# Nanobody variants against a DUF6984 family protein

The nanobody covered a patch of strands and adjoining loops on a DUF6984 family protein from Pseudomonadota. The strands mixed acidic side chains with aliphatic and aromatic ones, while the loops presented a proline and a phenylalanine.

Target sequence: MNKKEISFVSYLISLNPEKKYLINNISEINVEDSPDGGMGSLIFSSDKKDRKLGSDLSSFEFNDLDGVKVIVNLVLDNYGDLYELDIWKTDFSSLISFPDISTNF

Starting nanobody sequence: QLQLVESGGGLVQPGGSLRLSCEASGFTIRVSSVYWYRQAPGKQRELVAFINHLGRTGYADSVKGRFTISRDNAKNTVYLQMNSLRPEDTAIYYCVTWVFEGSSSTEYWGKGTPVTVSS

Modelled complex:
């Protein structure tokens, strides 16, 4: 993950204080891009066996720099580890930028 | 092992309807995000619709109001209902997903199902 991705995902985790421990090694987690056409969805790697979809941790909504709405879900696996950052930009265009958490929303 | 198989394409007149199917084998479609892409001759692939694990759906502007994506968990299948078809919808339609294999994900693409809209 790049710095903006780390910052944004860390913010989404922090919305659930009991899960803040997931931030401790977030920069060490390998990610892959989802086949979403550049909307920015991320798939979180893990060495654990039999990983399955678990639960939604956080939801978030913002407008991209072009004014298009973006809807975000941070998803955990059955072990409670990061599974997917699911991003839907409502016109299917590529994500321009994650929001700056420190200045703007 | 793991595969997606599209079906339901064909030749149809403008204004007609088709329902495409994407049947999954070797994994459970219910817990996956599934994307429909299309590629017209000489053009780049474009994302048309998706359905995610929450059942949230999204559509390209060019197909909003005409196409509907849905999932039938009992049949392990995702559908694309295409109504009010236009010649511009002529393309090969692909369903796409990802699954974990070991520590990383793998993209799976179907072979595609051709759709021709012509008078």
């Amino acid at each position: 993950m790049n710095k903006k991705e780390i910052s944004f995902v860390s913010y989404l985790i922090s919305l659930n204080p009991e899960k803040k421990y997931l931030i401790n090694n977030i920069s060490e987690i390998n990610v892959e891009d989802s086949p979403d056409g550049g909307m920015g969805s991320l798939i979180f790697s893990s060495d654990k066996k039999d990983r399955k979809l678990g639960s939604d941790l956080s939801s978030f909504e913002f407008n991209d720099l072009d004014g298009v709405k973006v809807i975000v879900n941070l998803v955990l696996d059955n072990y409670g580890d990061l599974y997917e950052l699911d991003i839907w930009k409502t016109d299917f265009s590529s994500l321009i930028s994650f929001p700056d958490i420190s200045t703007n929303f | 092992q793991l595969q997606l198989v599209e079906s339901g394409g064909g030749l149809v007149q403008p204004g007609g309807s088709l329902r495409l199917s994407c049947e999954a084998s070797g994994f459970t479609i219910r817990v996956s995000s599934v994307y429909w892409y299309r590629q017209a001759p000489g053009k780049q692939r474009e994302l048309v619709a998706f359905i995610n694990h929450l059942g949230r759906t999204g559509y390209a502007d060019s197909v909003k109001g005409r196409f509907t994506i849905s999932r039938d968990n009992a049949k392990n299948t995702v559908y694309l209902q295409m109504n009010s078809l236009r010649p511009e919808d002529t393309a090969i339609y692909y369903c796409v997903t990802w699954v974990f294999e070991g520590s990383s994900s793998t993209e799976y693409w179907g072979k595609g199902t051709p759709v021709t809209v012509s008078s």

Every structure, and every gain, loss or tie in binding, was computed rather than measured. Numbering runs sequentially along each chain, not by an antibody scheme.

## G58H

With the starting design as the baseline, G58H lowered predicted affinity. In CDR2, Gly58 had grazed target Trp88 and Phe92. The histidine design could not be placed reliably, so no contacts explained the loss.

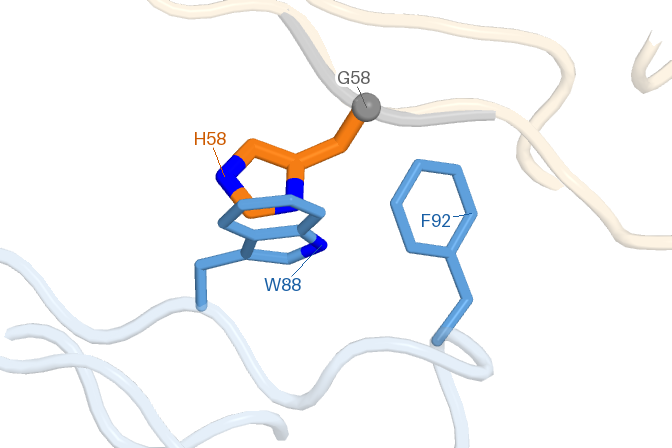
G58H overlaid on the earlier pose, with the old residue gray, the new one orange, and target Trp88 and Phe92 blue. In every panel, a dashed line is a polar contact in that particular model; a bond that most other predictions lack is treated as absent in the text.

## Y35H and F100K

Together, Y35H and F100K appeared to impair modelled binding. Tyr35 in CDR1 had hydrogen-bonded to target Ser34, and Phe100 in CDR3 had rested against target Ile43, Phe44, Arg51 and Tyr83. No dependable complex emerged, perhaps because aromatic packing was lost, though neither replacement was isolated.

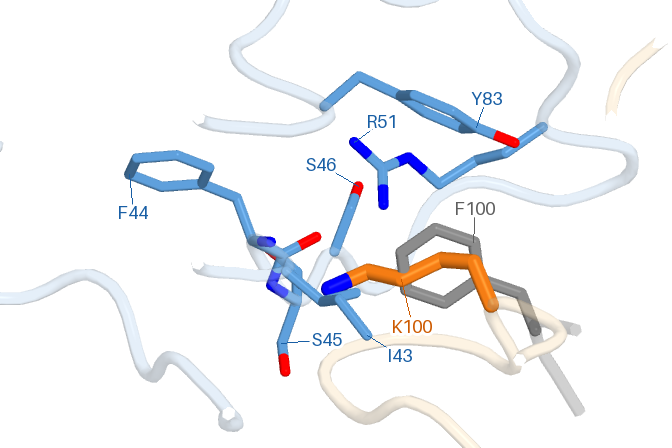
F100K overlaid on the earlier pose, near target Ile43, Phe44, Arg51 and Tyr83.

## H53S and S105M

H53S with S105M gave a better predicted binder, which became the running best. In CDR2, His53 had contacted target Leu53, Val75 and Asp56, whereas Ser53 hydrogen-bonded to target Glu84. In CDR3, Met105 lay against target Glu32 and Ile43, giving up serine's hydrogen bonds to the glutamate.

Binder Ser33 also gained a hydrogen bond to target Glu84, and the binder's Val31 backbone bonded to target Tyr83. This rearranged network may have helped, but neither replacement could be credited alone.

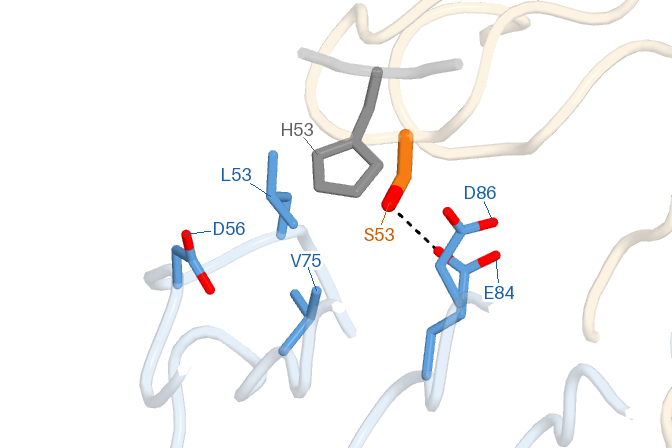
H53S among target Leu53, Asp56, Val75 and Glu84.

## V31D

The V31D design's predicted affinity rose above the running best, and it was carried forward. In CDR1, Asp31 kept valine's backbone hydrogen bond to target Tyr83, added one to the target's Leu53 backbone and met target Lys52. A carboxylate plausibly suited this site, beside a backbone amide and a positive charge.

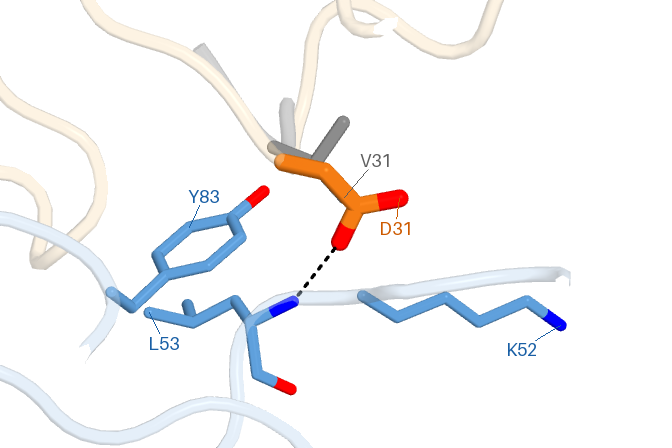
V31D beside target Lys52, Leu53 and Tyr83.

## M105F

With M105F applied, binding was predicted to stay flat. Both side chains leaned on target Glu32 and Ile43, suggesting that a ring offered no advantage there. The binder kept Met105.

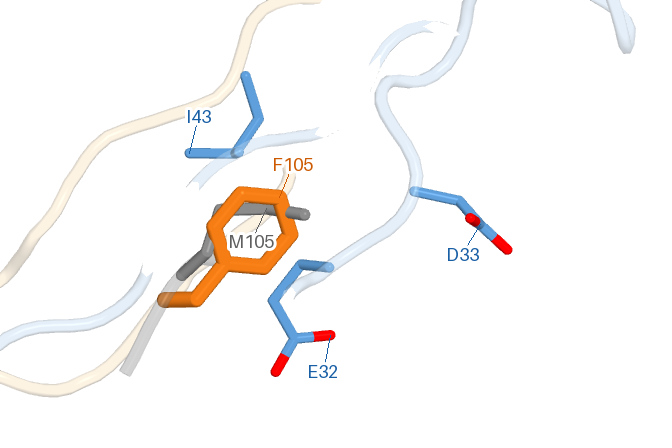
M105F beside target Glu32, Asp33 and Ile43.

## V96Q and S103E

When V96Q and S103E went into CDR3, computed affinity fell sharply. Binder Val96 had sat against target Pro35, while Ser103 had skimmed the target loop carrying Asp47. The new design's placement was uncertain. Added polarity beside the proline or repulsion from the aspartate could have contributed.

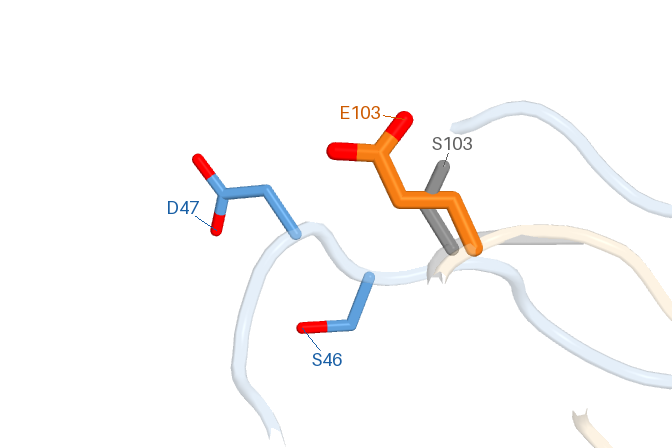
S103E near target Ser46 and Asp47.

## T57M

Against the running best, T57M kept predicted affinity at baseline and was not retained. Threonine and methionine at this CDR2 position both only brushed target Trp88.

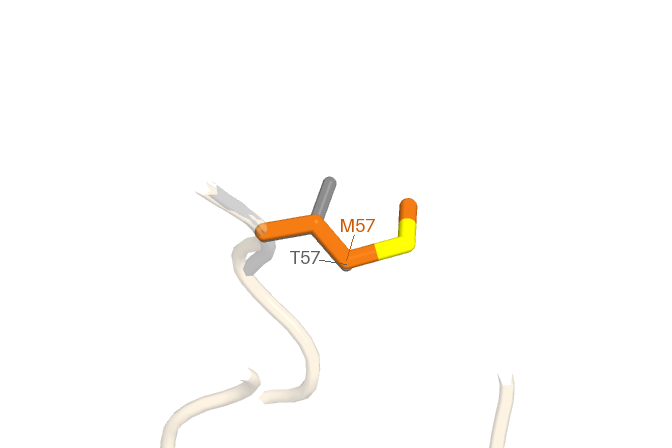
T57M, with no target residue close enough to draw.

## G58H with Asp31, Ser53 and Met105

In this background, G58H appeared to improve modelled binding and joined the running best. Unlike glycine, His58 settled against target Trp88 and Phe92. Binder Phe50 gained contact with target Met39, and binder Arg56 moved its salt bridge from target Asp86 to target Asp56.

The same replacement had hurt the starting design, so the intervening changes may have let the ring fit this aromatic patch.

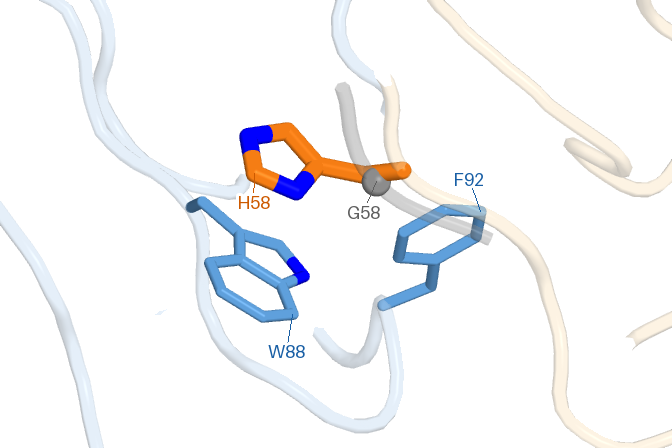
G58H beside target Trp88 and Phe92.

## W98H

W98H gave a poorer predicted binder than the running best. Trp98 in CDR3 had spanned target Ile43, Tyr83 and Glu84. Histidine scarcely reached the isoleucine and was probably too small to cover this surface.

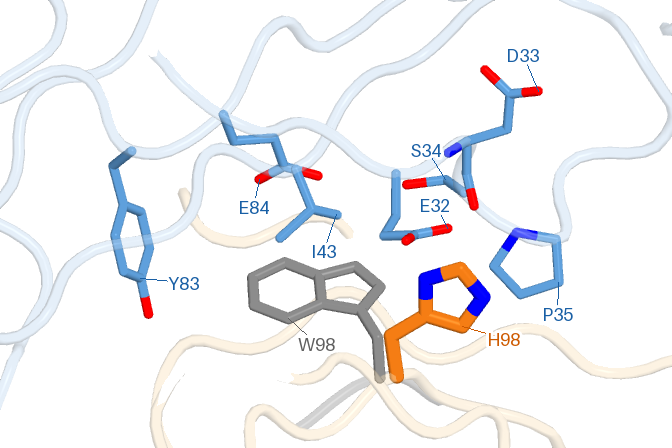
W98H near target Pro35, Ile43, Tyr83 and Glu84.

## E107W

The E107W design's computed affinity sank below the running best. In CDR3, Glu107 had contacted target Pro35, and tryptophan added target Ser34 and Ile43. However, binder Tyr37 lost its hydrogen bond to target Gly37, and binder Phe50 left target Trp88, suggesting that the bulk disturbed the wider fit.

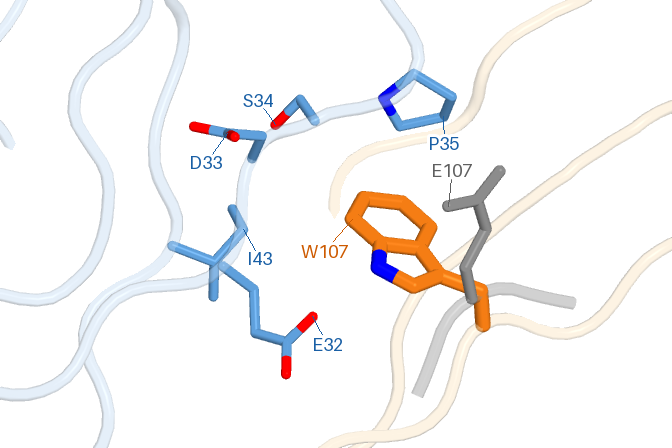
E107W beside target Ser34, Pro35 and Ile43.

## Y35F

With Y35F applied, binding was expected to stay flat. Phenylalanine lost the hydrogen bond to target Ser34 but still covered target Pro35 and Asp36, so the ring seemed to matter more than the hydroxyl. The binder kept Tyr35.

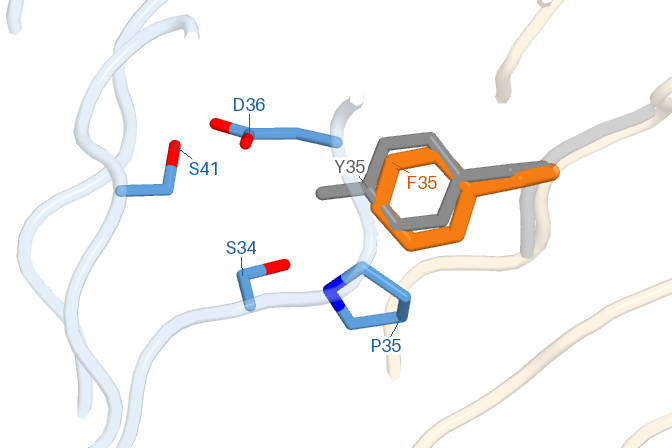
Y35F beside target Ser34, Pro35 and Asp36.

## S53H and T97W

When S53H and T97W were introduced, predicted affinity dropped steeply, and no trustworthy binding geometry was found. Binder Ser53 had hydrogen-bonded to target Glu84, while Thr97 in CDR3 had made no consistent target contact. Losing that bond or distorting CDR3 could have been responsible.

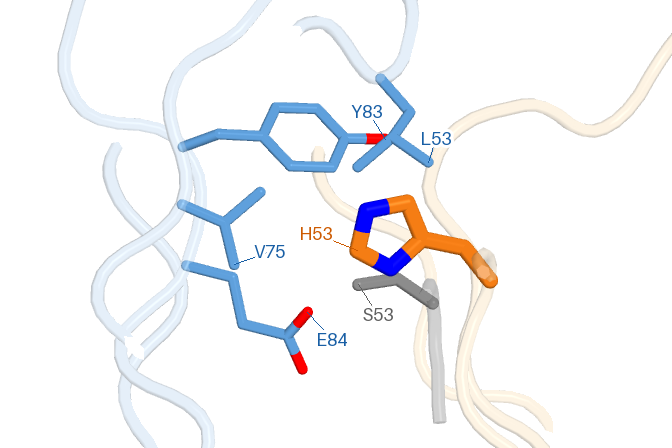
S53H overlaid on the earlier pose, near target Leu53, Val75, Tyr83 and Glu84.

## S103H

Relative to the running best, S103H left computed affinity about unchanged and was not kept. Where serine had made only glancing contact, histidine hydrogen-bonded to the target's Ser46 backbone and lay against its Asp47. The contacts did not explain why this brought no gain.

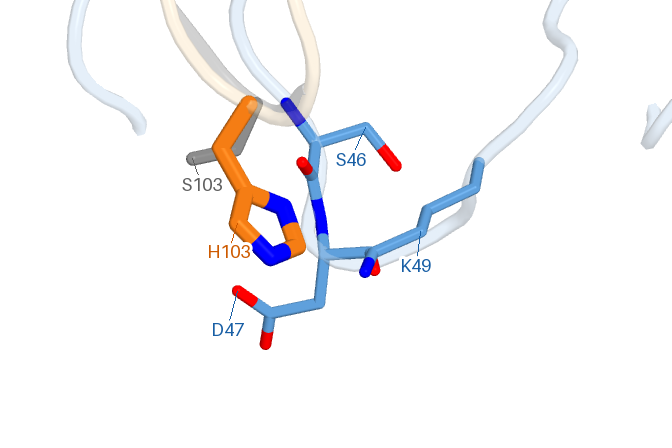
S103H near target Ser46, Asp47 and Lys49.

## H58L

H58L appeared to impair modelled binding severely. Histidine had rested on target Trp88 and Phe92, but the leucine design could not be positioned with confidence. A branched aliphatic group may have been a poor substitute for a flat, polar ring.

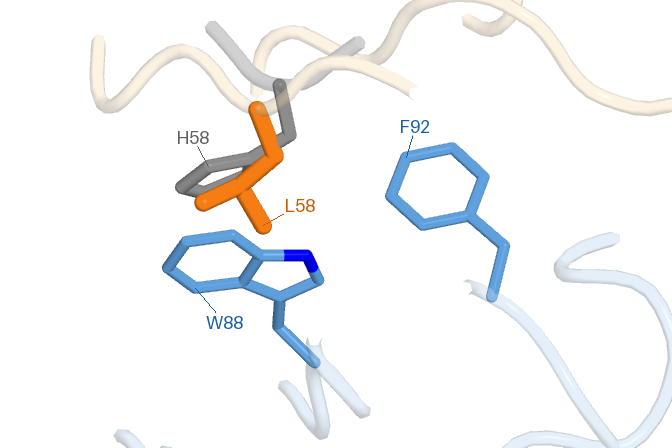
H58L near target Trp88 and Phe92.

## Y59F

Y59F gave a binder predicted to be on par with the running best. Either ring at this CDR2 position only grazed target Phe92, and the tyrosine stayed.

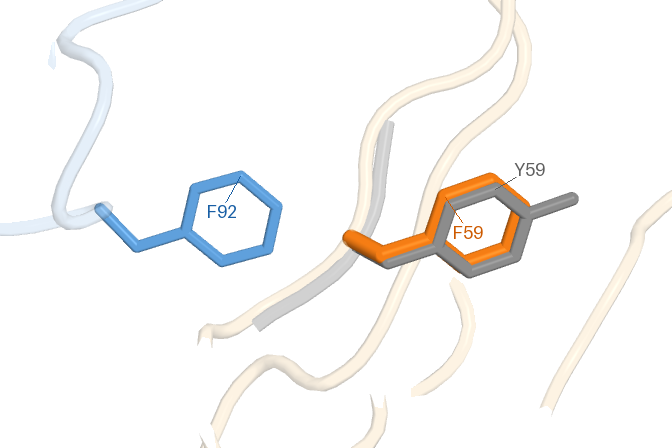
Y59F near target Phe92.

## L54V and H58Y

The design with L54V and H58Y sank below the running best in predicted affinity. In CDR2, Val54 kept leucine's contacts with target Leu53 and Val75 but lost target Asp56 and Asn73. Binder Tyr58 still met target Trp88 and Phe92, while binder Arg56 lost its hydrogen bond to target Asn73.

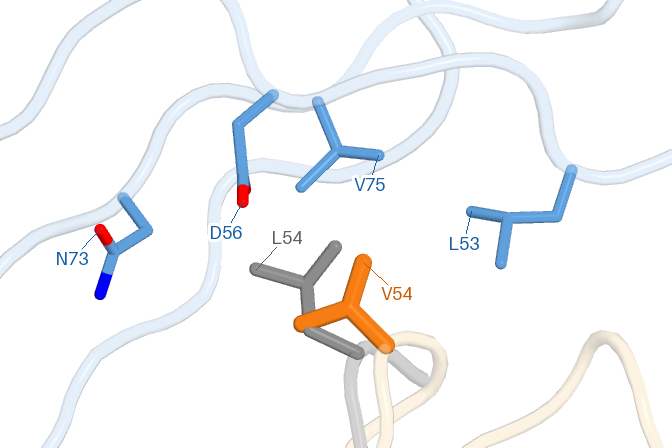
L54V among target Leu53, Asp56, Asn73 and Val75.

## L54V

With L54V applied alone, computed binding went down. The shorter side chain again failed to reach target Asp56 and Asn73, suggesting that leucine's length mattered. This replacement could account for the preceding loss, leaving the effect of H58Y unresolved.

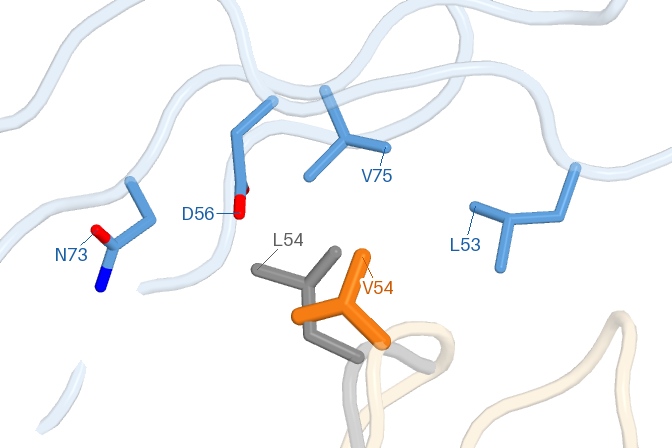
L54V alone, with target Leu53, Asp56, Asn73 and Val75.

## W98F and G102Q

When W98F and G102Q entered CDR3, predicted affinity fell far below the running best. Binder Phe98 held target Ile43 but lost target Tyr83 and Glu84, while Gln102, like the binder's original glycine, hardly met target Ser46. The smaller ring was a plausible cause, as with W98H, although losing glycine's flexibility could also have mattered.

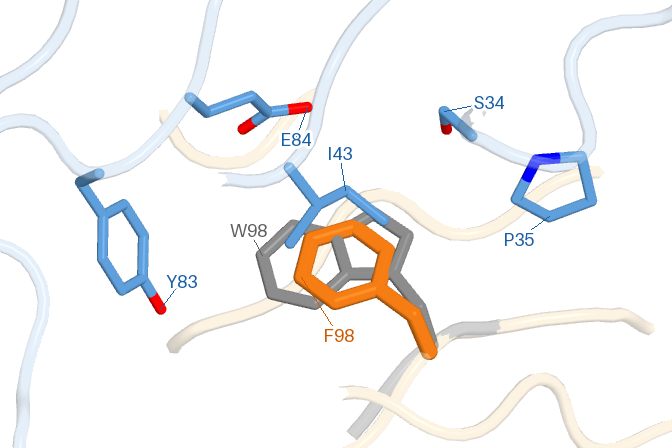
W98F near target Pro35, Ile43, Tyr83 and Glu84.

## V31D, H53S, G58H and S105M combined

The best design overall carried V31D, H53S, G58H and S105M. It was predicted to bind far better than the start, with a confidently modelled interface.

Final sequence: QLQLVESGGGLVQPGGSLRLSCEASGFTIRDSSVYWYRQAPGKQRELVAFINSLGRTHYADSVKGRFTISRDNAKNTVYLQMNSLRPEDTAIYYCVTWVFEGSSMTEYWGKGTPVTVSS

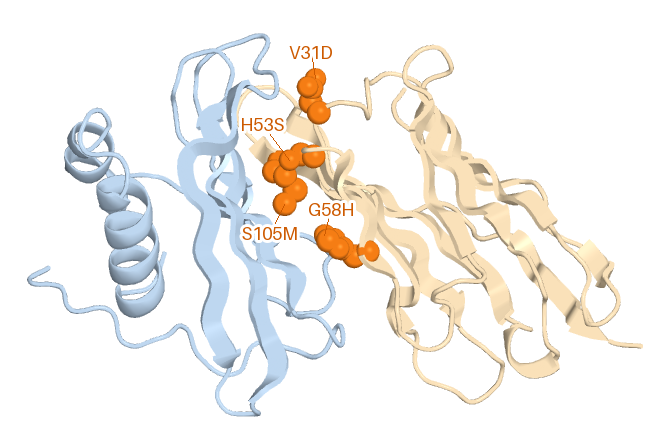
The final complex, with the target pale blue, the binder pale orange and side chains that differ from the start as orange spheres.

## What the target wanted from a binder

The predictions favored large aromatics in CDR3: Trp98 across target Ile43, Tyr83 and Glu84, with binder Phe100 alongside. The target's Pro35 loop was held by binder Tyr37, Val96, Glu107 and either tyrosine or phenylalanine at position 35. Target Trp88 and Phe92 were covered by binder Phe50 and His58, although the histidine helped only after other replacements.

Elsewhere on the binder, the models favored Asp31 for bonding to the target backbone and Leu54 for its reach. Ser53, facing target Glu84, was favored jointly with Met105, for which phenylalanine served about equally well. Binder positions 57, 59 and 103 tolerated the single replacements tried, without benefit.

The predictions disfavored smaller side chains at binder positions 54 and 98, leucine at 58 and tryptophan at 107, as well as the pairs Y35H with F100K, V96Q with S103E, and S53H with T97W. Extra contacts alone did not ensure better predicted binding.